The target is a bacterial YkgJ family cysteine cluster protein.

Target sequence: MTDLEFEELCIRCGGCCGSFDGNPCEHLRRDEKGLCYCAIYENRFGWHKTVSRRELECVPIIEKLTEEWIGEHVCAYKRKFEKN

Starting binder: GSSARRRARRARLLRKLIKAIRKNKKFRKSLIKNFLRAVKSGKVKGKNMPELAEMAAEVLETGEGIDEFVEQSLDNLDNIIEFFLSQLRAFLAQ

Modelled complex:
């Protein structure tokens, strides 16, 4: 499976970036259709700040699946893992 | 040093991977089978890897001995994690 094919599984809910949280990553954005994206997508990995200025580390989504977050049940990757 | 810090980070990831894997019985069974097969065939290499693969199977099946397995795996963390993640990616692609 290519990295592109894997990335296309994402429904861009933004939950792993805190879209369902009162304190999301400062780089979280929404497009005109309401889909979430990262303002610094090409440089997203590493340490960033939330809107309340707490630290957050962005890692590849496959590694993030080991974590829990508000709204995680909406994440396409989590849903596929939990359903199967 | 920074290599010790990286190793500690990878060890934490492996512990979390094991716990997450245990939450999905279908994936857990498939992973155990594929990991044992991959180690026997030489596709996954490392110091004492056959013994580690048997430990991994027991830990994934029972949930017991996670910390001991991670400690025994310190020289092989990247190889084990990469295999587990590759299997998880394949599982999600189905």
């Amino acid at each position: 499976m290519t990295d592109l094919e894997f990335e296309e599984l994402c429904i861009r809910c933004g939950g792993c970036c805190g879209s369902f949280d009162g304190n999301p990553c400062e780089h979280l954005r929404r497009d005109e259709k309401g889909l979430c994206y990262c303002a610094i997508y090409e440089n997203r990995f590493g340490w960033h700040k939330t809107v309340s200025r707490r630290e957050l580390e962005c890692v590849p989504i496959i590694e993030k699946l080991t974590e829990e977050w508000i709204g995680e049940h909406v994440c396409a990757y989590k849903r596929k893992f939990e359903k199967n | 040093g920074s290599s010790a810090r990286r190793r500690a980070r990878r060890a934490r990831l492996l512990r979390k991977l094991i716990k997450a894997i245990r939450k999905n019985k279908k994936f857990r069974k498939s992973l155990i089978k594929n990991f044992l097969r991959a180690v026997k065939s030489g596709k996954v290499k490392g110091k004492n890897m056959p013994e580690l693969a048997e430990m991994a199977a027991e830990v994934l099946e029972t949930g017991e001995g996670i910390d001991e397995f991670v400690e025994q795996s310190l020289d092989n963390l990247d190889n084990i994690i990469e295999f587990f993640l590759s299997q998880l990616r394949a599982f999600l692609a189905q």

All structures and changes in binding described here are computed, not measured.

Leu13, in the binder's first helix, packs against the target's Glu63. Gain, loss or no change from L13I?

Prediction: A large loss, with no reliable placement on the target. Isoleucine branches nearer the backbone, which may spoil the fit. The starting design remains the reference, the best so far.

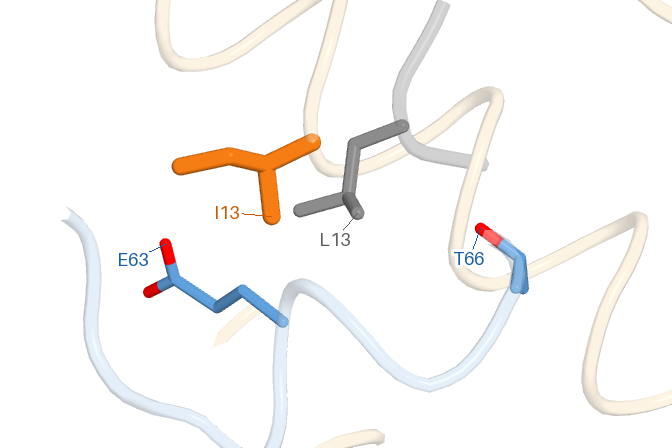
L13I beside target Glu63 and Thr66, with the old side chain gray, the new one orange and target residues blue. Throughout, dashed lines are the polar contacts of just the one model drawn; the text goes by what most predictions agree on, which may be fewer bonds.

Phe91, in the binder's fifth helix, rests on target Phe81 and Asn84. Does predicted binding get worse or better with F91L?

Prediction: Most likely neither, so the reference stays. Leu91 touches only Asn84. Target Phe81 also loses binder Asn24 and Phe27 but gains Ala20, while Asn24 hydrogen-bonds to the Asn84 backbone instead and binder Arg9 packs against target Glu57. These shifts may offset one another.

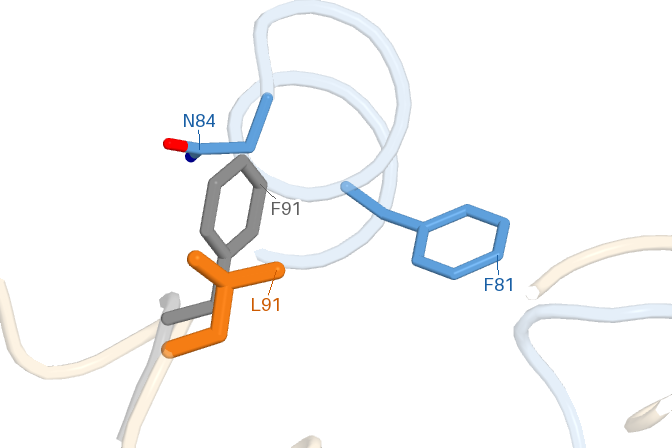
F91L with target Phe81 and Asn84.

Binder Arg9 forms a salt bridge with target Glu57, while Arg89 forms one with Asp3 and lies against Phe6. Imagine a version differing only by R9Y and R89F. How would its predicted affinity compare?

Prediction: Far lower than the reference, with no dependable binding geometry. Neither aromatic side chain can supply the charge for a salt bridge, though the two effects cannot be separated.

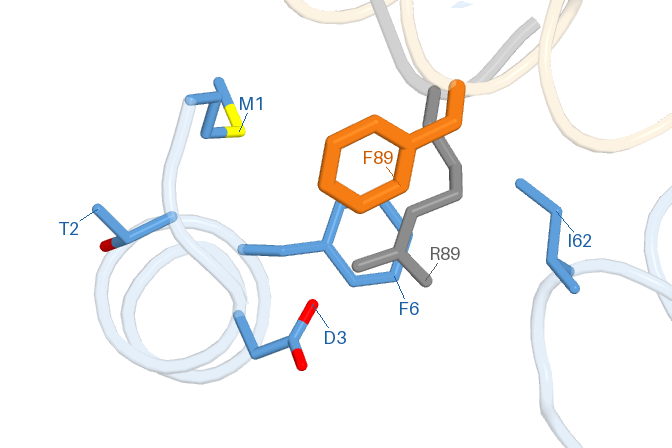
R89F with target Asp3, Phe6 and Ile62.

How does L13R, replacing the binder leucine that lies against target Glu63, fare against the reference?

Prediction: It fares far worse, and its position on the target is uncertain. Arginine could in principle pair with glutamate, but charge apparently cannot replace leucine's packing.

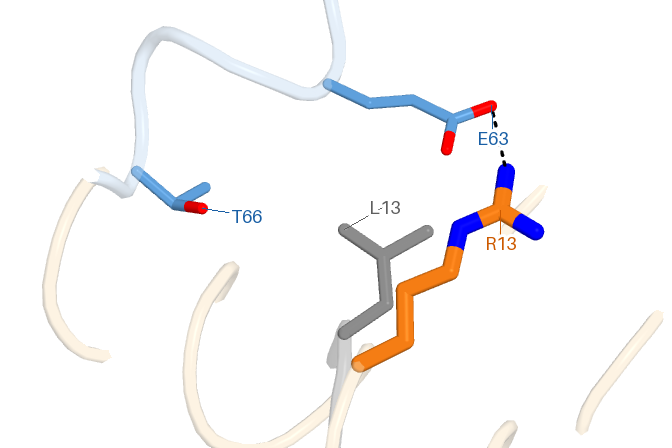
L13R with target Glu63 and Thr66.

Lys26, in the binder's second helix, grazes target Asn84. Binder Leu92 contacts Phe6, Lys80 and Phe81, and its backbone hydrogen-bonds to Lys80. Gain, loss or no change from K26M with L92A?

Prediction: A large loss, without a credible complex. Alanine plausibly leaves a gap among the target's aromatic rings, but K26M may contribute too.

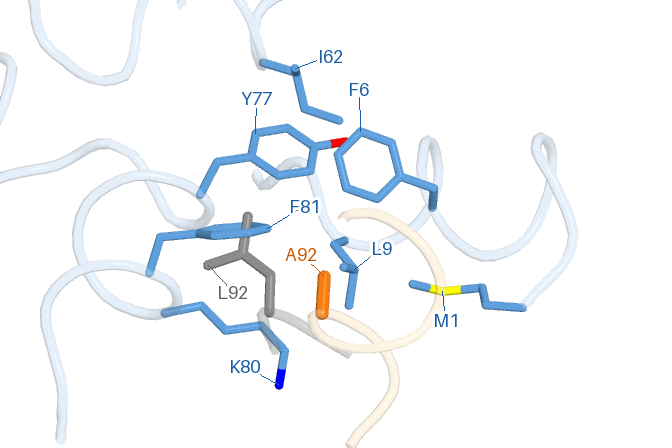
L92A with target Phe6, Tyr77, Lys80 and Phe81.

Binder Leu13 packs on target Glu63. Is predicted binding worse or better with L13T?

Prediction: Much worse, most likely, and no clear arrangement emerges. Threonine is shorter, polar and branched near the backbone, so it probably cannot cover the same surface.

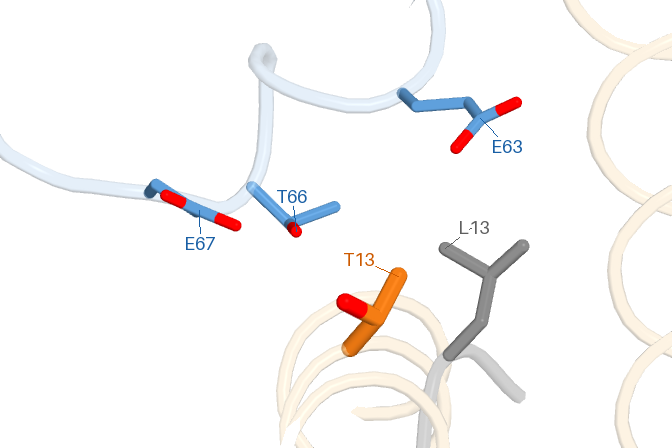
L13T with target Glu63, Thr66 and Glu67.

Suppose the only substitution is F91V, at the binder ring that meets target Phe81 and Asn84. How would predicted affinity compare?

Prediction: Lower than the reference, with the docking in doubt. Since leucine is tolerated, a ring seems unnecessary, but valine may be too short or too poorly suited to a helix.

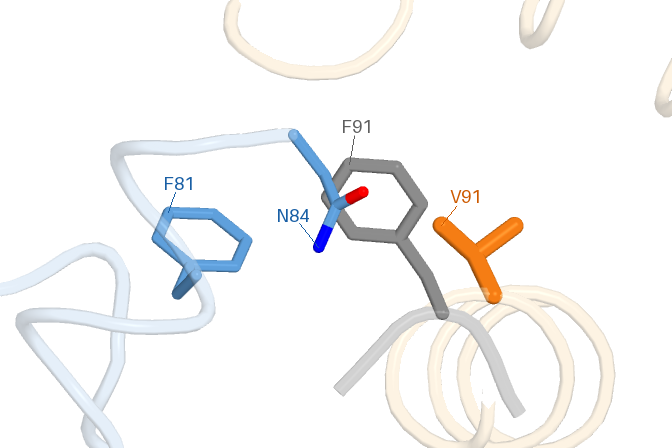
F91V with target Phe81 and Asn84.

Binder Leu13 sits against target Glu63, and Lys26 just brushes Asn84. How does L13V with K26S fare?

Prediction: It fares far worse and finds no convincing placement. Valine's short, branched shape is the likelier cause, given the other substitutions at 13, although K26S is not tested alone.

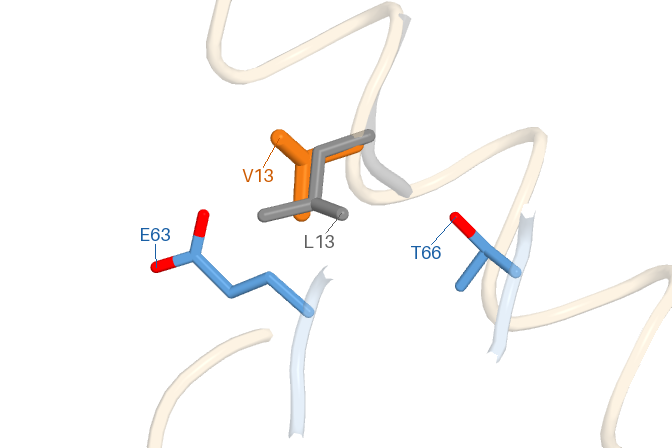
L13V, laid onto the reference's pose, with target Glu63 and Thr66.

Gain, loss or no change from L13H, at the binder leucine touching target Glu63?

Prediction: A large loss, leaving the complex poorly defined. A flat, polar ring does no better than isoleucine, arginine, threonine or valine, suggesting that leucine's particular nonpolar shape matters here.

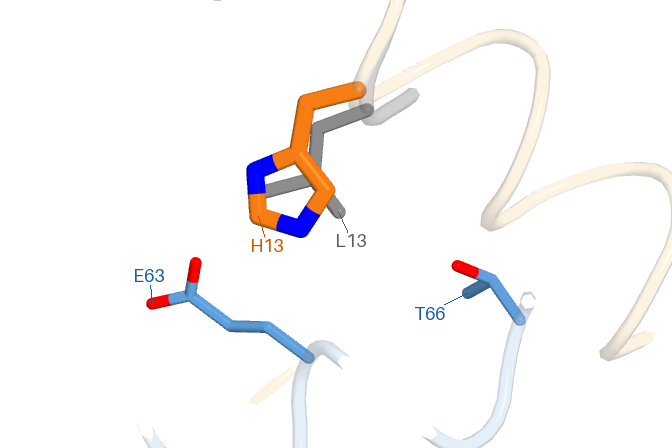
L13H with target Glu63 and Thr66.

Arg89, in the binder's fifth helix, pairs with target Asp3 and leans on Phe6. Does R89L make predicted binding worse or better?

Prediction: Much worse, most likely, with no trustworthy pose. This substitution stands alone, so position 89 itself matters. Leucine is nonpolar enough for Phe6 but lacks the reach and charge that probably hold Asp3.

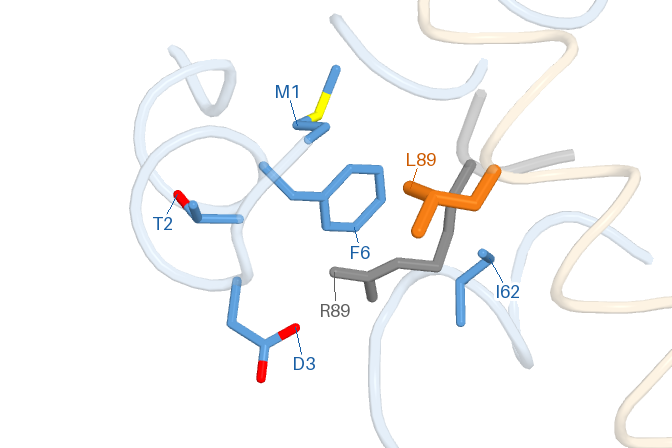
R89L with target Asp3, Phe6 and Ile62.

In the binder's first helix, Leu17 packs against target Thr66 and Lys23 lightly touches Glu68. Picture a version with L17I and K23Q. How would its predicted affinity compare?

Prediction: Lower than the reference, and its placement is unresolved. Altered branching beside Thr66, lost charge near Glu68, or both could be responsible.

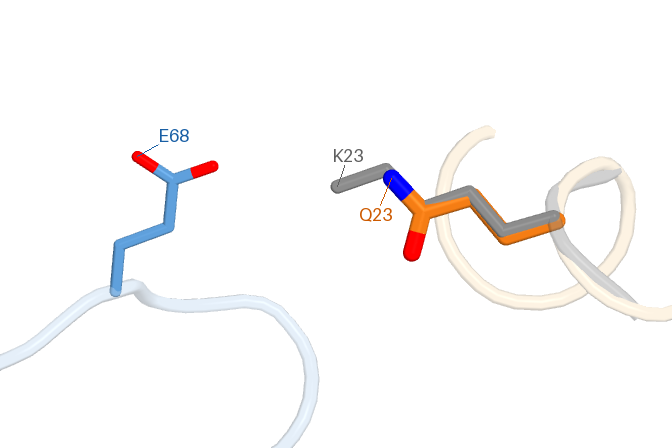
K23Q, laid onto the reference's pose, with target Glu68.

Asn24, in a binder loop, rests on target Phe81 and hydrogen-bonds to its backbone. Lys45, in another loop, makes no lasting target contact. How does N24S with K45T fare?

Prediction: It fares far worse, with no well-supported complex. Serine may be too short to make asparagine's hydrogen bond, though K45T could also affect the binder's fold.

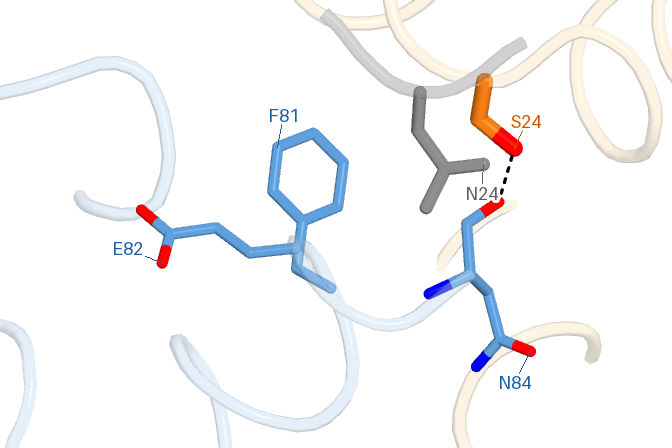
N24S with target Phe81, Glu82 and Asn84.

Binder Leu92 nestles against target Phe6, Lys80 and Phe81, and both it and the terminal Gln94 make backbone hydrogen bonds to Lys80. Gain, loss or no change from L92I with Q94T?

Prediction: A gain, and this variant becomes the reference. Ile92 keeps all three packing partners, Thr94 has no steady contact, and both hydrogen bonds disappear. Isoleucine may fit this aromatic patch better, but the contacts do not explain the gain, and neither substitution can be credited alone.

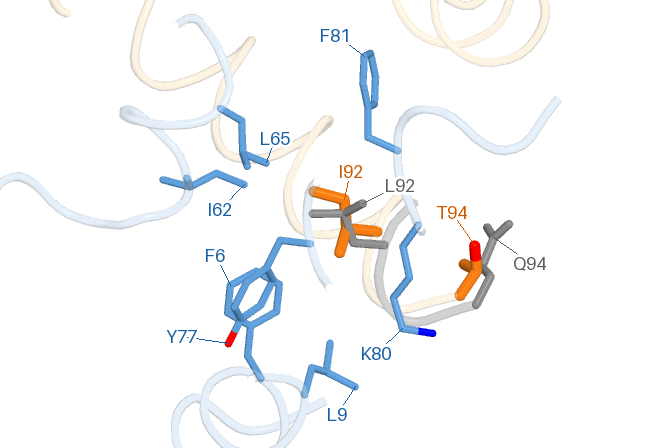
L92I and Q94T with target Phe6, Tyr77, Lys80 and Phe81.

Lys16, in the binder's first helix, lies along target Glu67 and forms a salt bridge with it. Does predicted binding get worse or better with K16R?

Prediction: Better, most likely, so K16R is carried forward. Arg16 preserves both interactions and adds a hydrogen bond to target Thr66. Its broad guanidinium group probably lets it serve two neighbors at once.

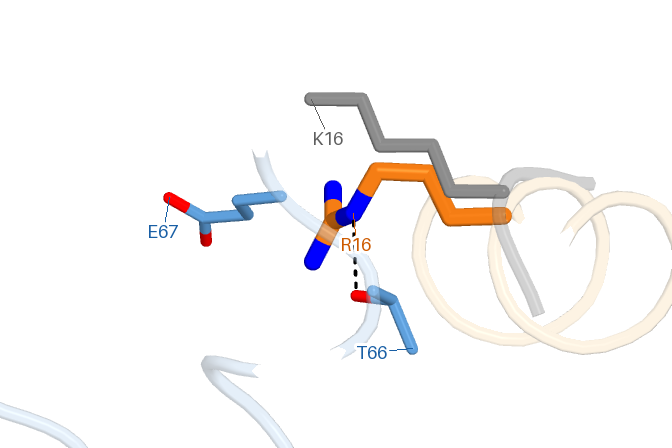
K16R with target Thr66 and Glu67.

Ala20, on the same binder helix, only skims target Phe81. Imagine the reference altered solely by A20F. How would its predicted affinity compare?

Prediction: Far higher, and A20F joins the reference. Phe20 packs against target Leu65, Thr66 and Phe81. The large ring likely buries a mostly nonpolar surface that alanine's methyl group leaves uncovered.

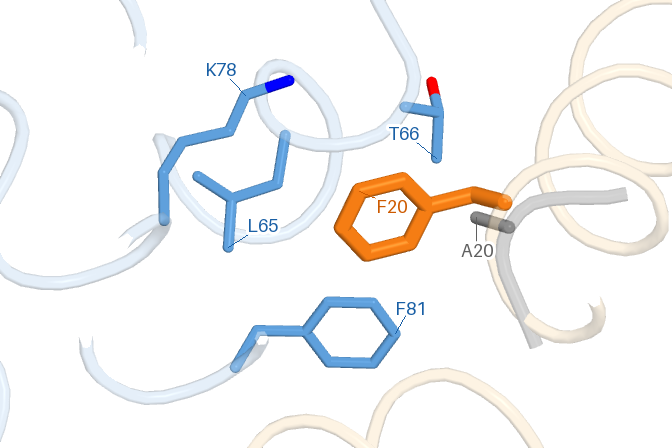
A20F with target Leu65, Thr66, Lys78 and Phe81.

Binder Phe20 now spans target Leu65, Thr66 and Phe81. How does F20L fare against this reference?

Prediction: It fares about equally, and Phe20 stays. Leucine reaches the same three residues, so nonpolar bulk appears to matter more than aromaticity.

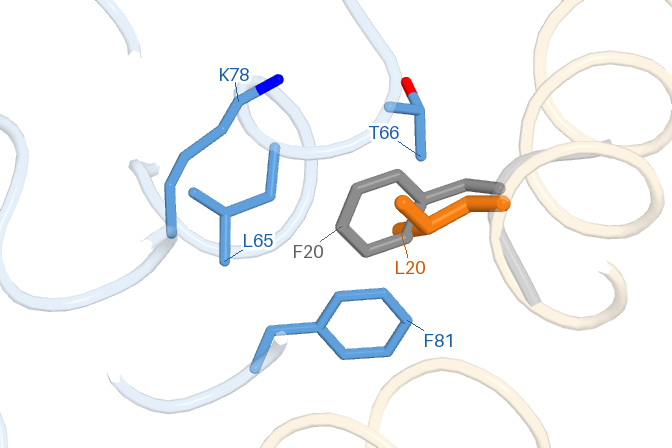
F20L with target Leu65, Thr66, Lys78 and Phe81.

Binder Arg16 hydrogen-bonds to target Thr66 and packs and pairs with Glu67, while Leu88 in the fifth helix contacts Ile62 and Phe81. Gain, loss or no change from R16Y with L88W?

Prediction: A large loss, with no secure docking. Tyrosine gives up the charge that suits Glu67, and tryptophan may overfill leucine's space. Either could account for it.

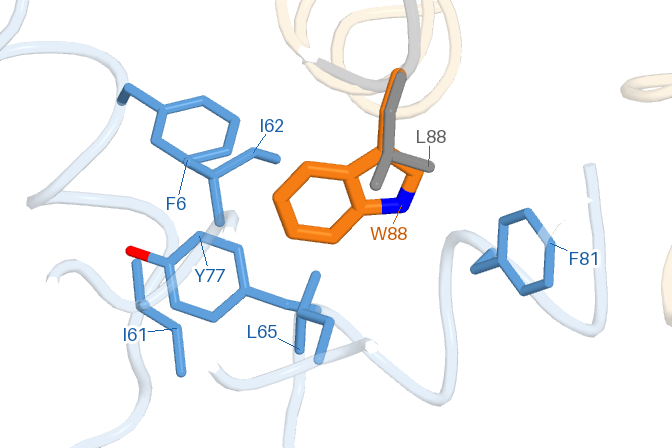
L88W, laid onto the reference's pose, with target Phe6, Ile62, Leu65 and Phe81.

Phe27, in the binder's second helix, leans against target Phe81. Is predicted binding worse or better with F27L?

Prediction: Most likely neither, so Phe27 is kept. Leu27 still touches Phe81, and binder Lys23 now packs there too. A sizeable nonpolar side chain seems sufficient.

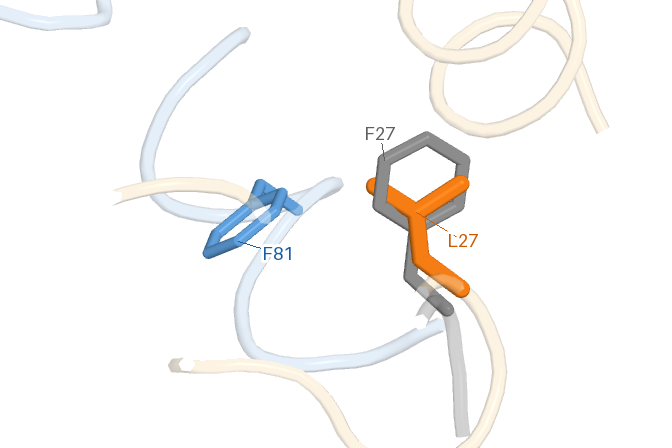
F27L with target Phe81.

Binder Phe20 covers target Leu65, Thr66 and Phe81, and Leu85 in the fifth helix rests on Ile62. Consider a version with F20D and L85E. How would its predicted affinity compare?

Prediction: Far lower than the reference, with no reliable fit to the target. Both substitutions put negative charge against nonpolar surface near target glutamates, which is probably costly, though their shares are unknown.

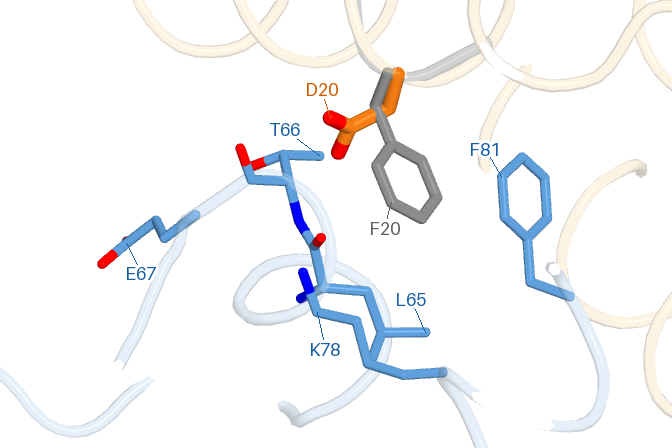
F20D, laid onto the reference's pose, with target Leu65, Thr66, Glu67 and Phe81.

The best design carries K16R, A20F, L92I and Q94T. It is predicted to bind far better than the starting design, and its modelled interface is well defined.

Final binder: GSSARRRARRARLLRRLIKFIRKNKKFRKSLIKNFLRAVKSGKVKGKNMPELAEMAAEVLETGEGIDEFVEQSLDNLDNIIEFFLSQLRAFIAT

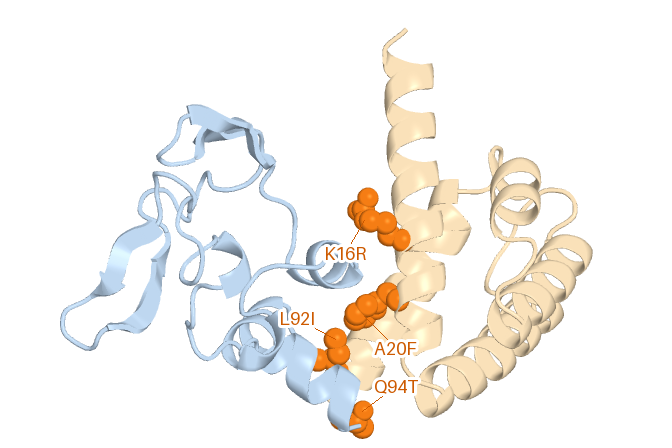
The final complex, with the target pale blue, the binder pale orange and the substituted side chains as orange spheres.

The predictions favor a binder that covers the target's nonpolar surface around Phe6, Ile62, Leu65 and Phe81. Binder position 20 does best with a large hydrophobic side chain, either phenylalanine or leucine, and the same two serve at 27 and 91. Leucines at 17, 85 and 88 add packing, while Ile92, introduced together with Thr94, meets target Phe6, Tyr77, Lys80 and Phe81 in the final model. Position 13 favors leucine over every alternative tried, and Asn24 supplies a hydrogen bond to the target's Phe81 backbone.

Around that surface, the predictions favor positive side chains facing the target's acids: arginine at 16 for Glu67 and Thr66, and at 89 for Asp3. Binder Arg9, Arg10 and Lys23 complete the final model's salt bridges, with Glu57, Glu63 and Glu68 respectively. The clearest things to avoid are replacing Leu13, putting leucine at 89 and shortening 91 to valine. Paired substitutions also caution, less conclusively, against acids at 20 and 85, tyrosine at 9 or 16, tryptophan at 88, and small side chains at 24 or 92.